Mutating a helical minibinder against a response regulator transcription factor

The site on this response regulator transcription factor posed a problem of mixed chemistry. Along a helix and its nearby loops, nonpolar side chains lay close to charged ones, so a binder had to cover greasy surface without leaving buried charges short of water or partners.

Target sequence: MPVDTLVCIIDDDEAIRESLRLLLYAGDLRSVSYPSADAFLADQALQTIDCLLLDIRMPGTDGLELFRILKRRRFAAPVIFITGHGDIPLAVSAIKQGAFDFLTKPFMEGELLAKVRAAIEHSRSGLQQRLELQNLQSRVDACTPRERDVMQFLVKGLSNKGIAETLGISPRTVEIHRAHVMEKMEADSLPTLVRMIAMLDTGDATDGPPAGPESPFSPSD

Starting minibinder, 65 residues: SLTPADRKMQAIAARARRKAAAGTITREDIAADFKELRRIIEEDPNFSRRIFYELLRLLDRLLNA

Modelled complex:
Amino acid sequence: MPVDTLVCIIDDDEAIRESLRLLLYAGDLRSVSYPSADAFLADQALQTIDCLLLDIRMPGTDGLELFRILKRRRFAAPVIFITGHGDIPLAVSAIKQGAFDFLTKPFMEGELLAKVRAAIEHSRSGLQQRLELQNLQSRVDACTPRERDVMQFLVKGLSNKGIAETLGISPRTVEIHRAHVMEKMEADSLPTLVRMIAMLDTGDATDGPPAGPESPFSPSD
Amino acid sequence: SLTPADRKMQAIAARARRKAAAGTITREDIAADFKELRRIIEEDPNFSRRIFYELLRLLDRLLNA
């Protein structure tokens, strides 16, 4: 794990916070802890969090209420609930609402570390993918409208002649646009370009109803 | 062989077991034992992992009893 990862713990019980910090330290994971949801929400100096360990039952704003707040604020870090045995149905419901996982007390150190590391890896993988898609989209946006027209048909497998006929332009003009597309997209081959566009088409999936991705050939705002 | 950190961890375990057997262990005692354990391993990174996890499991069991 990168040495700058940060795990956040929110639990009103000092003994639980200290146990978790100790387990994480022994697993080479930095951590910070908060005794309440309100203390966490008030800390404006907090750095990027890579995983949140969140107790369900806390005085005041409880863990499920905090989770709903964090979802509305588009909090990016994966959430793992820490729960007592009697709260397992609540934890399962939270998983269905987008929590990454849960742990029941008492937990084994191996299970805690494995779940925390899995959550961090999942989050970093998703961020990496989003950054790559943003970069690809900006390359598409840098193409002219005509270049995007040519690119659209290239990835559908039309020949230069077929593209020329479809767009009402000469095959020589298609070759010029094709060369500019390959350069602007930083693609060294047609198979590479096809894979880039396929990533844009499939990487736009969300948890909600499938919104078909916006055509990668139309500029976004 | 046992380091000074290992001996300190074993002393914590013995004390926690005595308090548990007597029925006098509190959550505050357990929290203090976790804090002391953290200080021990931060000061001496060559502590025995086996003894550390045995103590940690003991304290977690007492906390959740």
């Amino acid at each position: 794990m990168p040495v700058d990862t940060l795990v956040c713990i929110i639990d009103d019980d000092e003994a639980i916070r200290e146990s978790l910090r100790l387990l994480l330290y022994a697993g080479d994971l930095r951590s910070v802890s908060y005794p309440s949801a309100d203390a966490f929400l008030a800390d404006q100096a907090l750095q990027t969090i890579d995983c949140l360990l969140l107790d369900i039952r806390m005085p005041g704003t409880d863990g499920l209420e905090l989770f709903r707040i964090l979802k509305r604020r588009r909090f990016a870090a994966p959430v793992i609930f820490i729960t007592g045995h009697g709260d397992i149905p609540l934890a399962v419901s939270a998983i269905k609402q987008g929590a990454f996982d849960f742990l029941t007390k008492p937990f084994m150190e191996g299970e805690l570390l494995a779940k925390v590391r899995a959550a961090i890896e999942h989050s970093r993988s998703g961020l990496q993918q989003r950054l790559e898609l943003q970069n690809l989209q900006s390359r598409v946006d840098a193409c002219t409208p005509r270049e995007r027209d040519v690119m659209q048909f290239l990835v559908k497998g039309l020949s230069n002649k077929g593209i020329a006929e479809t767009l009402g332009i000469s095959p020589r003009t298609v070759e010029i646009h094709r060369a500019h597309v390959m350069e602007k997209m930083e693609a060294d081959s047609l198979p590479t370009l096809v894979r880039m566009i396929a990533m844009l088409d499939t990487g736009d999936a969300t948890d909600g109803p499938p919104a078909g991705p916006e055509s990668p050939f139309s500029p976004s705002d | 062989s046992l380091t000074p950190a290992d001996r300190k961890m074993q002393a914590i375990a013995a004390r926690a077991r005595r308090k548990a057997a007597a029925g006098t262990i509190t959550r505050e005692d357990i929290a203090a034992d976790f804090k002391e354990l953290r200080r021990i391993i931060e000061e001496d990174p060559n502590f025995s992992r086996r003894i550390f996890y045995e103590l940690l499991r003991l304290l977690d069991r007492l906390l959740n009893a």

All structures and outcomes were computed rather than measured, with each change in binding taken from the score that a structure prediction model gave the variant's interface.

The starting design, which the model could not place reliably on the target, served as the first running best. A31R+L37P, in binder helix 2, was inferior to it by the score. This variant had no dependable placement either, so contacts could not explain the result. Proline may have disrupted the helix, but its effect was not separated from that of the arginine.

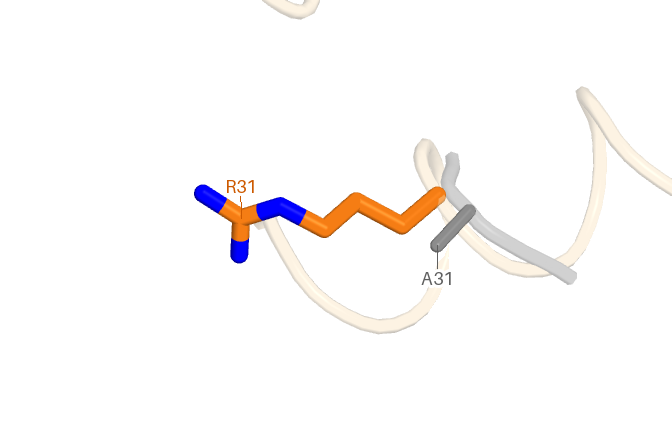
Binder mutation A31R, with the old binder laid onto the new pose, the old side chain gray and the new one orange; target residues, blue in close-ups, are too distant to appear. Here and below, any dashes link polar atoms that lie close in one sampled model; the text counts only contacts that most of the models share.

R38A+I41M, also in helix 2, scored as inferior to the start. It removed a positive charge and exchanged a branched nonpolar side chain for a flexible one. The binder's position stayed uncertain, leaving no contacts to interpret.

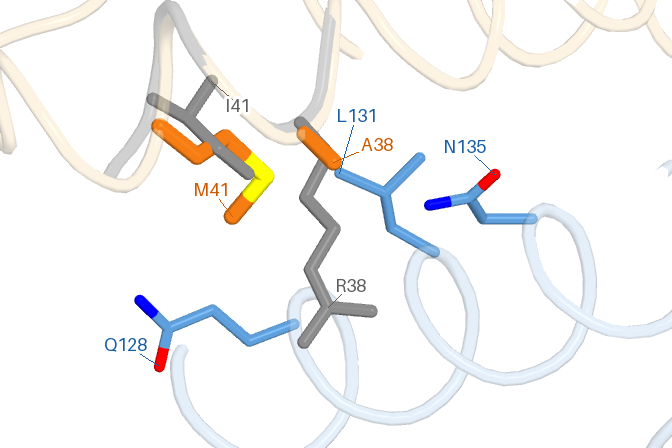
Binder mutations R38A+I41M, with the old binder laid onto the new pose, and target Q128, L131 and N135.

L37Y+N64F put aromatic rings on helices 2 and 3, and was inferior by the score. Large rings can bury a broad surface, but this pair did not settle the binder into a trustworthy orientation.

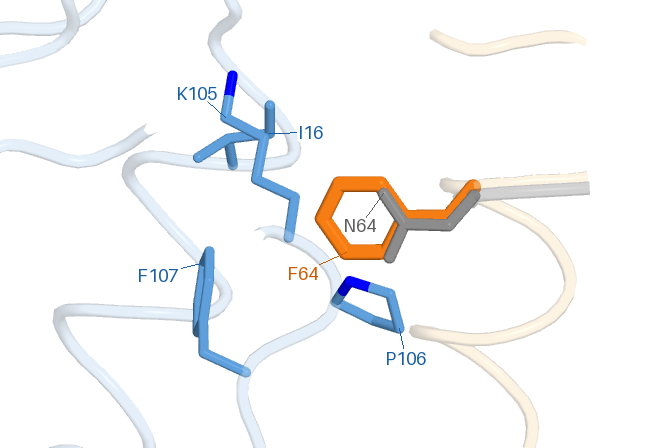
Binder mutation N64F with target I16, K105, P106 and F107.

F34S+I41M likewise gave an inferior score, and the start remained the running best. Serine in place of phenylalanine took nonpolar surface from helix 2, although with neither design docked convincingly, the cause stayed open.

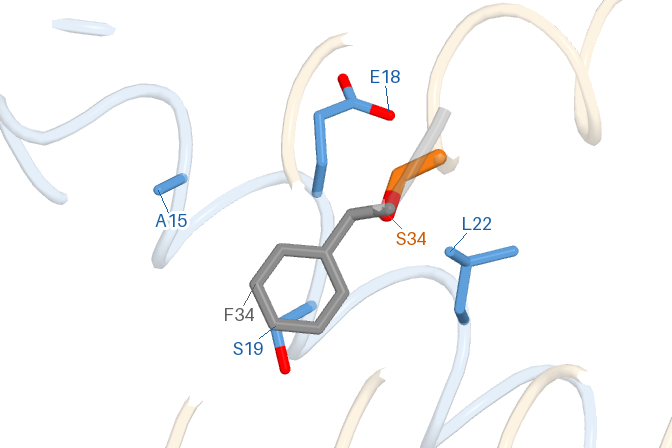
Binder mutation F34S with target A15, E18, S19 and L22.

D60V, in helix 3, was far superior by the score and became the running best. The model now placed the binder with confidence, with V60 resting against target L23. A short, charged aspartate is costly to strip of water beside a leucine, so replacing it with valine probably allowed the nonpolar surfaces to meet.

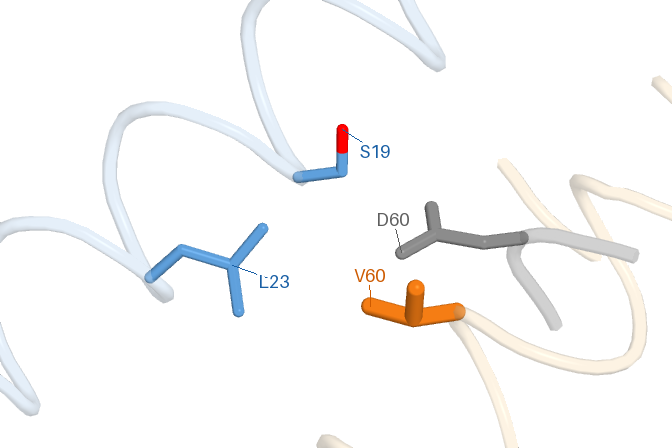
Binder mutation D60V with target S19 and L23.

Added to the D60V design, P4E+R50E was inferior by the score. Neither position 4 in helix 1 nor position 50 in helix 3 touched the target consistently, before or after, so the contacts offered no explanation. The binder's shift toward negative charge may have been unfavorable near a site with several acidic residues.

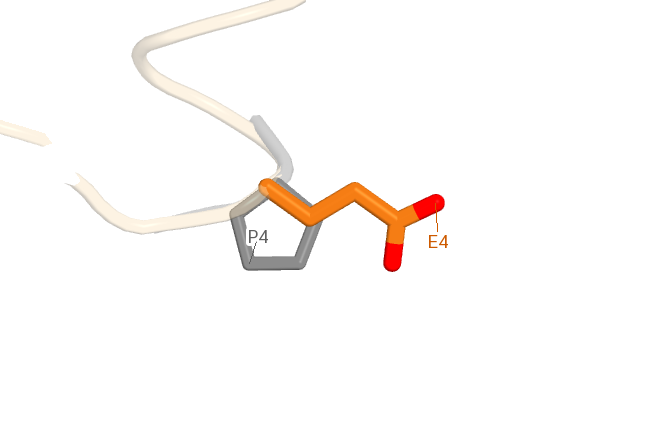
Binder mutation P4E, with no target residue near enough to be drawn.

V60F scored about level with the running best, and valine was kept. Where valine had met target L23, the ring also reached target S19 and F107. Elsewhere, binder E42 gained contact with target Y25, while binder F52 and Y53 parted from target Y25 and A26, respectively. The larger side chain appeared to fit through a rearrangement whose gains and losses roughly cancelled.

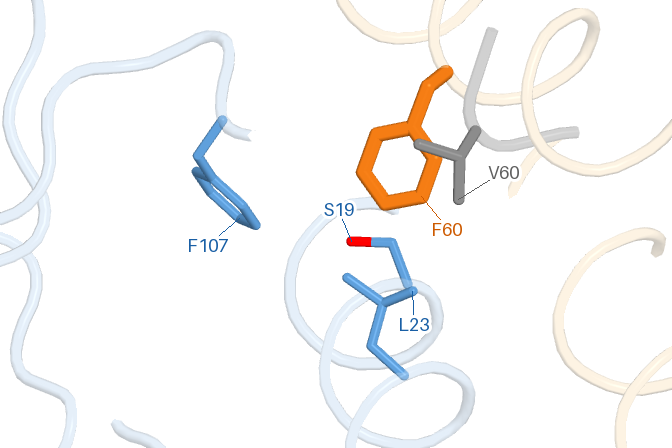
Binder mutation V60F with target S19, L23 and F107.

R27L, in helix 2, was far inferior by the score. Arginine had formed a salt bridge with target D13, whereas leucine only grazed target A15. This loop aspartate seemed to call for a long, positively charged partner, and a marginal nonpolar contact was a poor replacement.

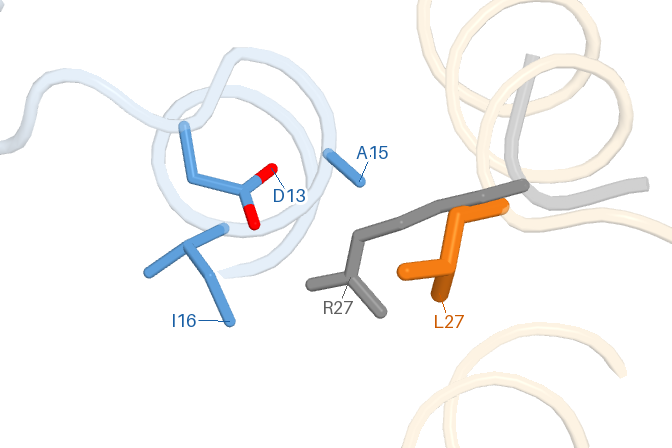
Binder mutation R27L with target D13, A15 and I16.

The score for R49K, in helix 3, was inferior to that of the running best. Arginine had lightly brushed target Y25 and D28, and lysine held no lasting contact. Since the charge was preserved, the difference probably lay in arginine's longer reach or its broad hydrogen-bonding tip.

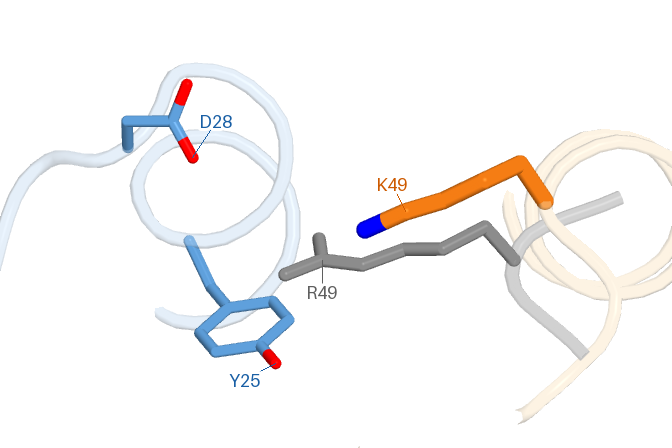
Binder mutation R49K with target Y25 and D28.

R49M+L56N, both in helix 3, came out far inferior by the score. Binder L56 had nestled against target L22 and L23, with R49 at the rim of the site, but the variant could no longer be placed reliably. A polar amide facing those leucines was a plausible cause, though losing the arginine could also have contributed.

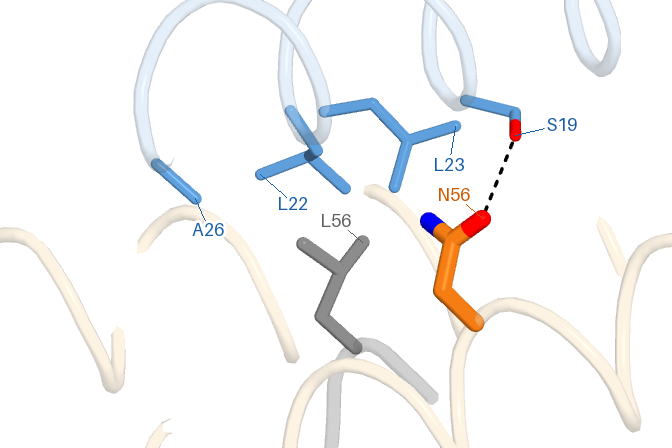
Binder mutation L56N with target S19, L22, L23 and A26.

F34I, in helix 2, produced a far inferior score. Phenylalanine had lain across target E18, S19 and L22, and isoleucine no longer reached L22. Binder A31, K35 and F52 also lost their packing against target A15, E18 and Y25, respectively. Both side chains are nonpolar, which pointed to shape: isoleucine branches next to the backbone and may have altered how the helices sat together.

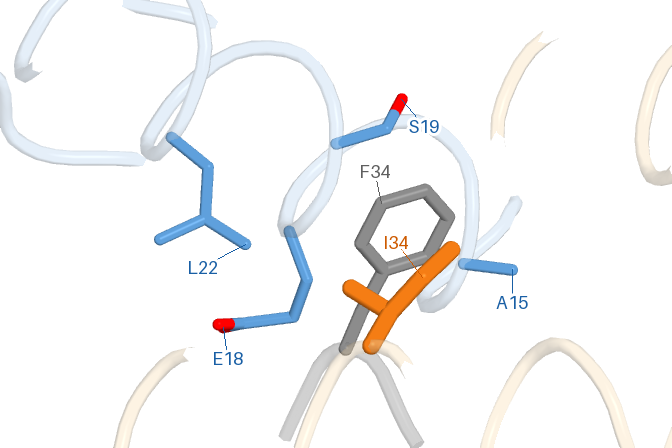
Binder mutation F34I with target A15, E18, S19 and L22.

R27M+V60R, spanning helices 2 and 3, was inferior by the score. Methionine gave up the salt bridge to target D13 for a glancing touch on target A15. Binder R60 kept contact with target L23, presumably through its hydrocarbon stem, and hydrogen-bonded to the backbone of target F107. Binder F34 gained contact with target A15 and binder R49 bonded to the target A26 backbone, while binder F52 left target Y25. Given R27L, the lost salt bridge was the likelier liability, but V60R was not tested alone.

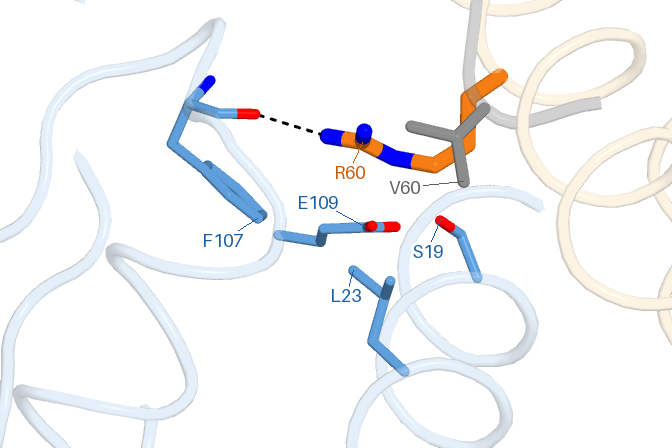
Binder mutation V60R with target S19, L23, F107 and E109.

With R49E+L56A in helix 3, the score was far inferior. Alanine only skimmed target L22, where leucine had covered both L22 and L23, and E49 found no stable partner. At target Y25, binder E42 gained contact and binder F52 lost it. Poorer cover of the leucines and a negative charge toward target D28 could each have hurt.

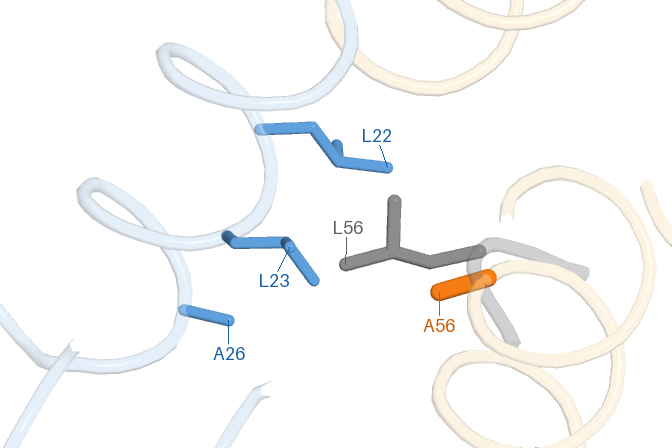
Binder mutation L56A with target L22, L23 and A26.

L63Y, near the end of helix 3, was far inferior by the score. Leucine had sat against target A15, and with tyrosine the model lost confidence in the binder's placement. An alanine lets a partner helix approach closely, perhaps leaving too little room for a rigid ring with a polar tip.

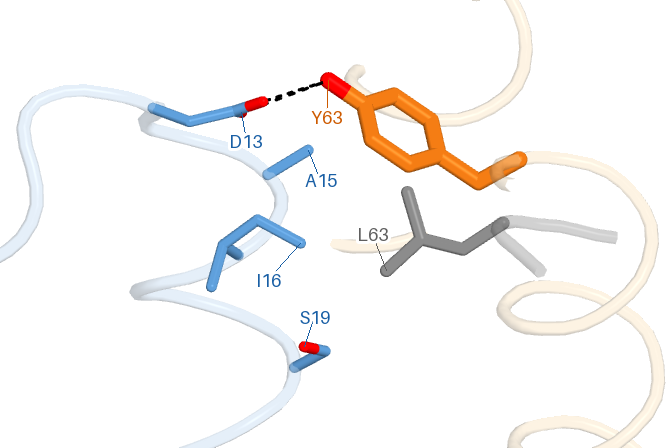
Binder mutation L63Y with target D13, A15, I16 and S19.

F34L+Y53K, in helices 2 and 3, was superior by the score and became the running best. Unlike isoleucine, leucine preserved the contacts with target E18, S19 and L22, possibly because it branches farther from the backbone, as phenylalanine does. Binder K53 only brushed target A26, where tyrosine had pressed against it. Meanwhile binder R49 gained a hydrogen bond to the target A26 backbone and a salt bridge with target D28. Removing the tyrosine may have made room for that arginine, but neither mutation could be credited alone.

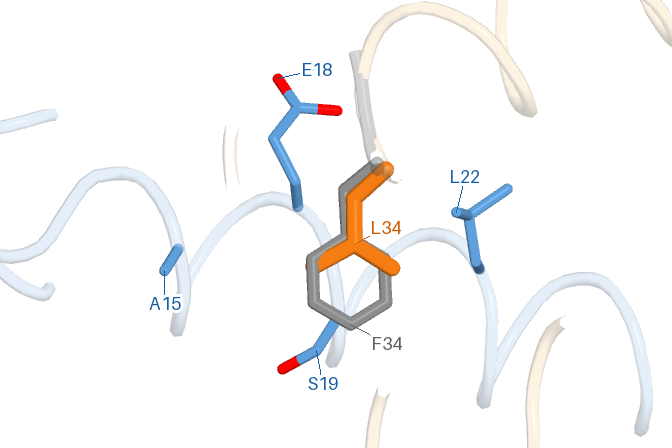
Binder mutation F34L with target A15, E18, S19 and L22.

The best design overall carried F34L+Y53K+D60V. It was far superior to the start by the score, and its interface was predicted with confidence.

Final sequence: SLTPADRKMQAIAARARRKAAAGTITREDIAADLKELRRIIEEDPNFSRRIFKELLRLLVRLLNA

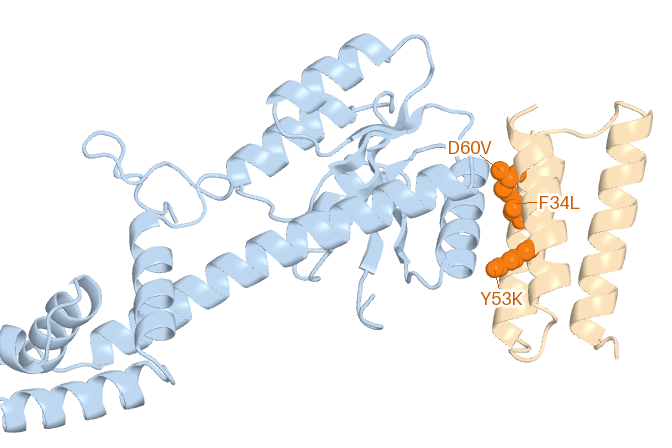
The whole final complex, with the target pale blue, the binder pale orange and the side chains that differ from the start as orange spheres.

The predictions favored a nonpolar center built around target L22 and L23, which binder L34, L37, F52, L56 and V60 covered. Binder I41, F47 and F52 met target Y25, while binder A31 and L63 met target A15 and binder N64 lay against target P106. Position 60 did about equally well with valine or phenylalanine, and position 34 suited leucine or phenylalanine, both of which reached target L22. Around this center, the predictions favored long, positive side chains facing the target's acids: binder R27, K35, R38, R49 and R57 paired with target D13, E14, E18, D28 and E109, respectively. Among these, single mutations supported arginine at 27 and 49.

For predicted binding, the binder residues to avoid were aspartate at 60, leucine at 27, isoleucine at 34, lysine at 49 and tyrosine at 63. Paired mutations also argued, less directly, against a small or polar side chain at 56, proline within helix 2 and added negative charge.